An antibody Fv against the rubredoxin HupI

The surface covered by the antibody combined a largely hydrophobic patch of short strands and cysteine-bearing loops with a nearby glutamate and the charged C-terminal tail. It belonged to the probable rubredoxin HupI of Rhizobium leguminosarum bv. viciae. All structures and binding effects described here were computed, and none was measured.

Target sequence: MSAFENFGKRETVSDDRMECGICWHVYDPAEGDPVWQIPPGTPFSNLTEDWRCPNCDALQSKFMRLGDGR

Starting antibody: VH: QVQLVESGGGVVRPGRSLRLSCAASGFTFDDYSMNWVRQAPGKGLEWVAYITQYSEFIYYRDSVKGRFTISRDDSKNTLYLQMNSLRTEDTAVYYCARNSRVYDGRRPTGRKMDVWGLGTTVTVSS VL: DIVMTQSPLSLSVTPGEPASISCRSSQSLLNINGYNALDWYLQKPGHSPQLLIYLVSERASGVPDRFSGSGSGTEYTLKISRVEAEDVGVYYCMQNFQLPLTFGQGTKLEIK

The predicted pose of the binder on its target:
């Protein structure tokens, strides 16, 4: 835990899994991305700008929060 | 009984518009992404458009992009396809189909179109 | 776009005999999680399509075990161990790897 108190909504470091809208590959922050050598614990928002879906090469803008749907 | 029922098909001249509806029942419509798939007379299946839960992402086949608009009204359990600037090559039976995620534990591993509607016929002719 | 190619396009089978349908994709359908995103659909005469097999080999609910799927990468096969009259129709493979989704041309199965 950081020494700083979280000041509400200033930074929401999401543990949310992100789903590719093109191929439905899931980026899970808990797992990172071994293909891109992204370590476990890396939020989607912290990925380098050049990161693309390791499955279909889609841009980060094509990813959506993995919701509770079926 | 899980069911999808399309309506709104008809015979129109090129350049005109139609709106297709797909009424869902027997399942929680909000929870599923949806496709439109069409089949020209005597031909195979052709995917047309896709929409996610809550309309967060929408994708079209190239030949309909800019002319067709997929949408959904979750309060009415209904999927729509607005078809503008219709062409003779859009003549087909149009099906709606529900996607389900496939899981291995908690990890989604794929999709399947596990429920299909009955189809509605669109004929575009001079 | 991923091109899906089926063979044969037409198949005539004596009841009780096996049938086999091939499907080839223009690129691998193996996703990063190790699953090949290849589905099979059956369209019986006068009916809408129905899911038979997803992820190469998983039978959909209610599909008899005489239907089986196999393959990986770019080559896939649907087998029917003993064809029955109710199996008549057109079989489509489809890649569910990425949008746009694409189907094979279809294989029409008839009874001799």

Numbering runs sequentially along each chain and follows no antibody scheme. Antibody residues are marked heavy or light, and unmarked residues belong to HupI. In the starting model, heavy Tyr50, heavy Arg111, light Leu99 and light Leu101 surrounded Trp24, while heavy Arg101 and heavy Arg111 formed salt bridges with Glu19.

Heavy Glu56→Asp, in CDR-H2, was predicted to improve binding over the starting antibody. The glutamate had only grazed Met64, whereas the aspartate rested against it, and heavy Thr52 lost its own contact there. With the charge unchanged, a closer fit of the shorter side chain was one possible explanation. This mutant became the best design so far.

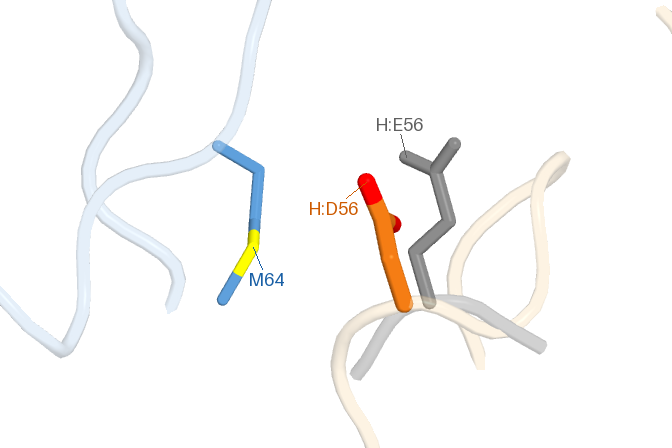
Heavy Glu56→Asp beside Met64, with the old side chain in gray, the new one in orange and the target in blue. Only one of the repeated predictions is pictured each time, with dashes for its possible hydrogen bonds; some don't hold up in repeat predictions, and the text doesn't count them.

The triple mutant heavy Arg107→Met/light Ile32→Leu/light Gln98→Lys came out ahead in the prediction, and all three mutations were carried forward. In CDR-H3, heavy residue 107 exchanged a salt bridge with Glu31 for nonpolar contact with Val26. Light Leu32 in CDR-L1 still lay against His25, Pro54 and Asn55, and light Lys98 in CDR-L3 against Ile22 and Cys23. A flexible, hydrophobic methionine plausibly suited the valine, but the gain could not be assigned to any one mutation.

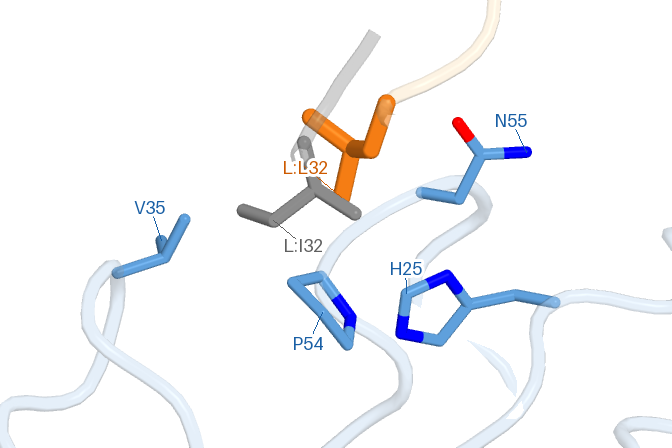
Light Ile32→Leu with His25, Val35, Pro54 and Asn55.

Light Leu32→Tyr was predicted to be tolerated, without advantage. The tyrosine preserved the leucine's contacts, including the backbone hydrogen bond to Asn55, and also reached Val35 and hydrogen-bonded to Asp33. Losses elsewhere, such as the bond from heavy Tyr103 to Gly69, may have offset these additions. Leucine was retained.

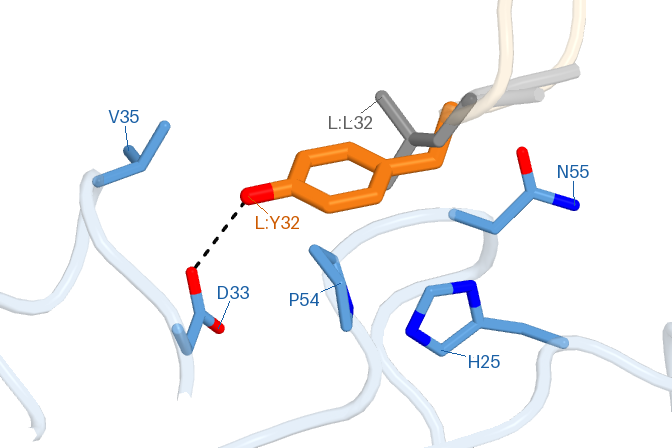
Light Leu32→Tyr with His25, Asp33, Val35, Pro54 and Asn55.

With heavy Met107→Tyr, predicted affinity was lower than for the best design so far. The tyrosine still touched Val26 and added a hydrogen bond to its backbone, but heavy Arg106 lost its backbone bond to Arg17 and heavy Arg101 left Leu66. The rigid ring may have disturbed the surrounding loop, and methionine stayed.

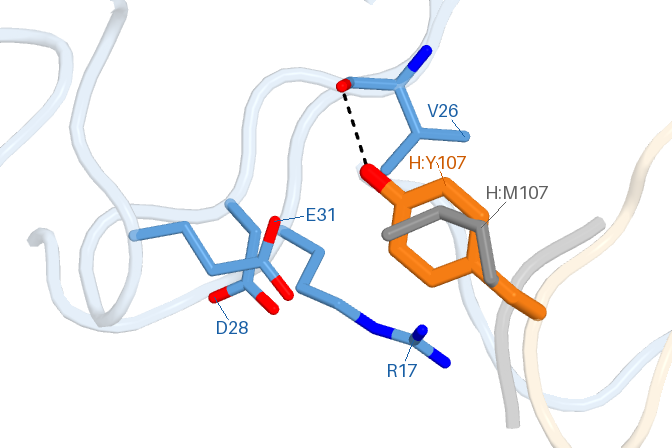
Heavy Met107→Tyr with Arg17, Val26, Asp28 and Glu31.

Heavy Ile58→Tyr came out slightly behind in the prediction and was not kept. Neither side chain made lasting contact with HupI, so any effect was presumably indirect. The adjacent heavy Phe57 did lose touch with Lys62, consistent with a small shift in CDR-H2.

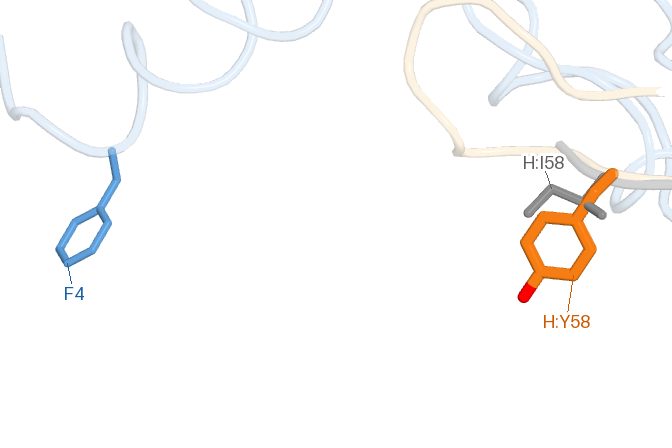
Heavy Ile58→Tyr shown with Phe4.

The reversion heavy Asp56→Glu left predicted affinity about the same. Close packing against Met64 gave way to glancing contact with Met64 and Arg65. Aspartate was retained, although its earlier advantage was not evident in this background.

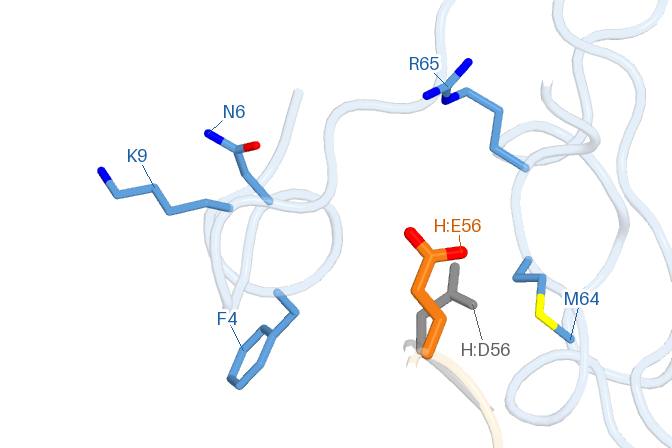
Heavy Asp56→Glu with Phe4, Asn6, Lys9, Met64 and Arg65.

Light Asn96→Ser, in CDR-L3, was predicted to be slightly advantageous and joined the best design so far. Both the asparagine and the smaller serine merely brushed Trp24, so the contacts did not explain the gain.

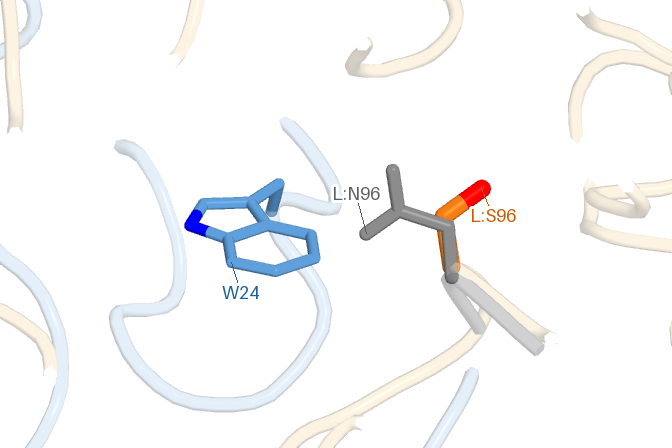
Light Asn96→Ser beside Trp24.

Heavy Arg111→Trp was predicted to destabilize the complex severely and was rejected. This CDR-H3 arginine had both lain against Trp24 and paired with Glu19, and the neutral indole could supply only the packing. Heavy Asp31 in CDR-H1 also lost all its contacts with Arg70. The missing charge, the added bulk or both probably accounted for the penalty.

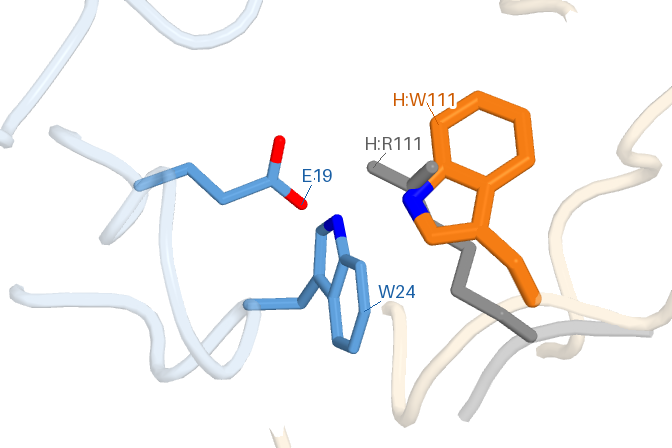
Heavy Arg111→Trp with Glu19 and Trp24.

Heavy Asp56→Glu, now in the presence of light Ser96, was again predicted to be tolerated. Glutamate made only marginal contact with Met64, but heavy Thr52 returned to that residue and may have compensated. The design kept aspartate.

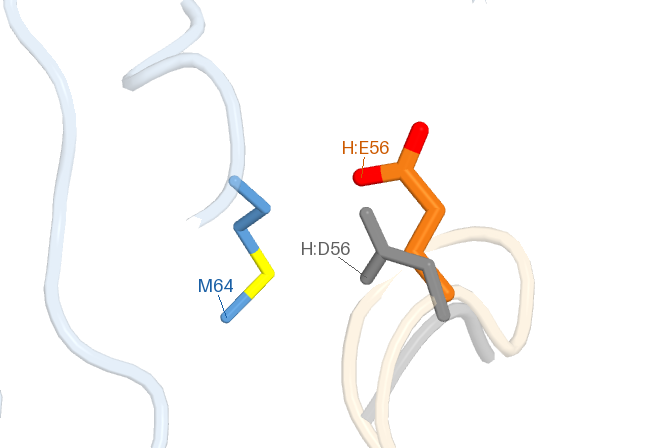
Heavy Asp56→Glu beside Met64.

Heavy Arg106→Tyr came out level in the prediction and was not adopted. Both residues hydrogen-bonded to Arg17 through the CDR-H3 backbone, which probably explained why such different side chains served equally well.

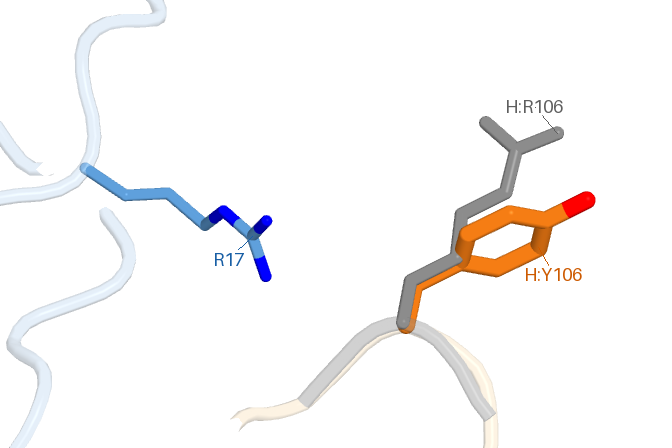
Heavy Arg106→Tyr beside Arg17.

In the design carrying light Ser96, heavy Met107→Tyr was once more predicted to impair binding. This time the tyrosine left Val26 to lie against Glu31 and hydrogen-bond to it, while heavy Pro108 lost Leu66. In both tyrosine models, a new hydrogen bond thus came with losses elsewhere in CDR-H3, suggesting a poor fit for the ring. Methionine remained.

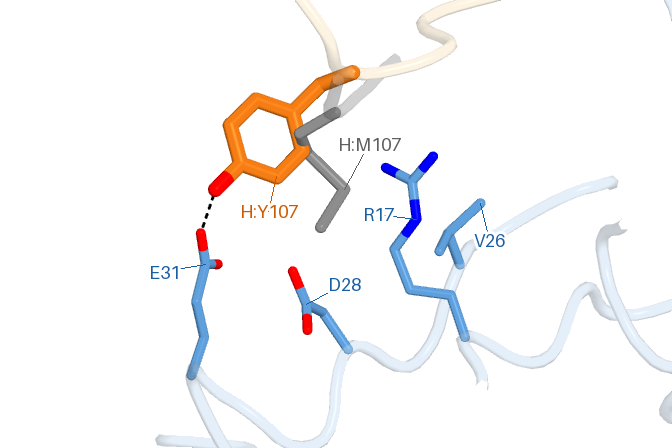
Heavy Met107→Tyr shown with Arg17, Val26, Asp28 and Glu31.

Predicted affinity was far lower for heavy Arg101→Asn, which was discarded. The arginine had reached from CDR-H3 to pair with Glu19, hydrogen-bond to the Gly69 backbone and lie against Arg70. The short, neutral asparagine had no persistent partner, and heavy Asp31 also released Arg70. The arginine's length and charge therefore appeared to help secure the target's tail.

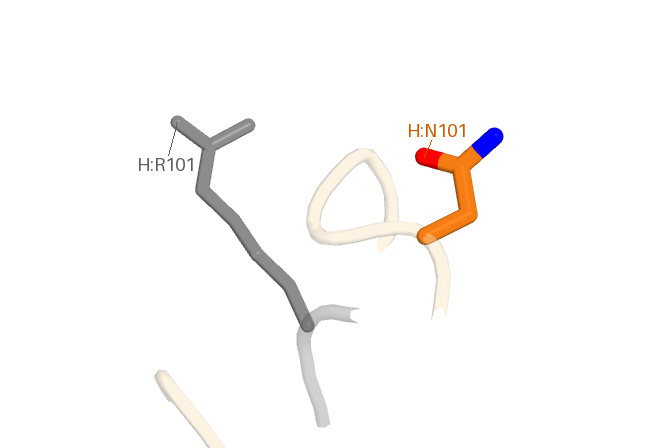
Heavy Arg101→Asn, with the previous antibody superimposed on the new pose and no target residue near enough to be drawn.

Heavy Phe57→Asn, in CDR-H2, was predicted to be damaging. The phenyl ring had covered Gly21, Ile22, Lys62 and Met64, whereas asparagine kept only Gly21 and Met64. Its new hydrogen bond to the Gly21 backbone apparently did not repay the lost nonpolar contact, and phenylalanine was kept.

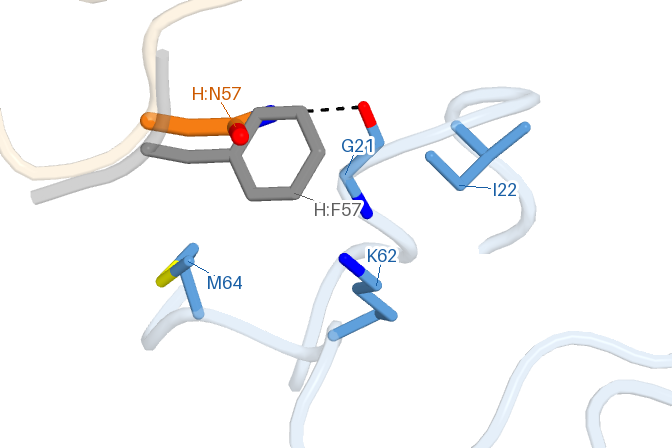
Heavy Phe57→Asn with Gly21, Ile22, Lys62 and Met64.

Heavy Pro108→Ile, in CDR-H3, made little difference to predicted binding, and proline stayed. Isoleucine held Leu66 but not Val26, and other losses in the loop included the salt bridge from heavy Arg101 to Glu19. New hydrogen bonds from heavy Gln53 and heavy Tyr54 to the Asp68 backbone may have restored the balance.

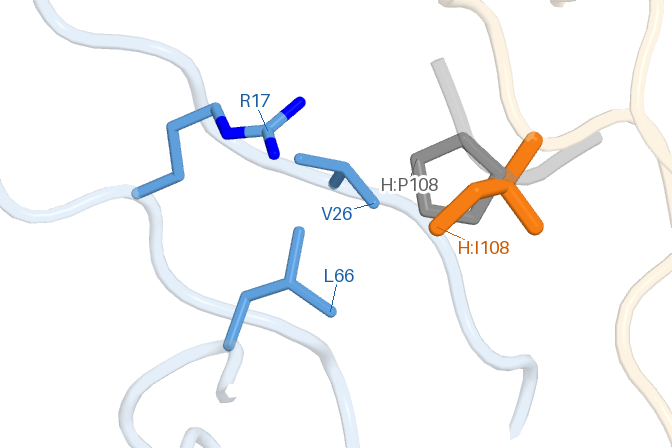
Heavy Pro108→Ile with Arg17, Val26 and Leu66.

The best design overall carried heavy Glu56→Asp/heavy Arg107→Met/light Ile32→Leu/light Asn96→Ser/light Gln98→Lys. It came out far ahead of the starting antibody in the prediction, and its interface was modelled with confidence.

Final antibody: VH: QVQLVESGGGVVRPGRSLRLSCAASGFTFDDYSMNWVRQAPGKGLEWVAYITQYSDFIYYRDSVKGRFTISRDDSKNTLYLQMNSLRTEDTAVYYCARNSRVYDGRMPTGRKMDVWGLGTTVTVSS VL: DIVMTQSPLSLSVTPGEPASISCRSSQSLLNLNGYNALDWYLQKPGHSPQLLIYLVSERASGVPDRFSGSGSGTEYTLKISRVEAEDVGVYYCMQSFKLPLTFGQGTKLEIK

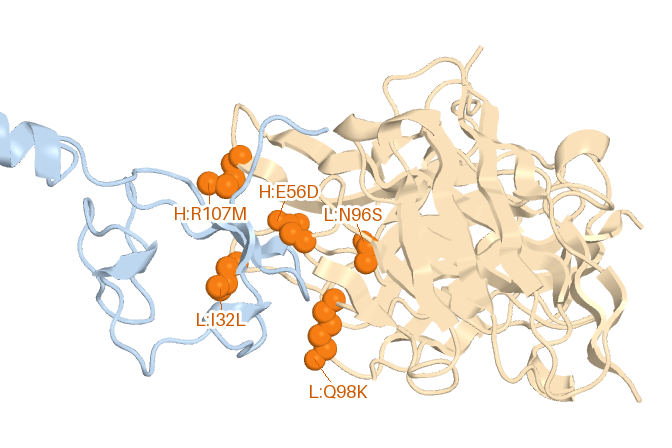
The whole final complex, with HupI in pale blue, the antibody in pale orange and the side chains that differ from the start as orange spheres.

Taken together, the predictions favored arginine at heavy positions 101 and 111, facing Glu19 and resting against Arg70 and Trp24, respectively. The replacement tested at each was very costly and also detached heavy Asp31 from Arg70. Charge pairing was probably only part of their role, since one tolerated mutant lacked the heavy Arg101 salt bridge. Over the hydrophobic patch, the predictions preferred phenylalanine to a small polar residue at heavy 57, and flexible methionine to tyrosine at heavy 107. Heavy Tyr50, light Leu99 and light Leu101 completed the packing around Trp24 but were never varied.

The models allowed more freedom elsewhere, accepting leucine or tyrosine at light 32, arginine or tyrosine at heavy 106, and proline or isoleucine at heavy 108. Aspartate was at least as good as glutamate at heavy 56, and serine had a slight edge at light 96. The changes to avoid, according to the predictions, were removing either arginine that faced Glu19 and giving up established nonpolar packing for an extra hydrogen bond.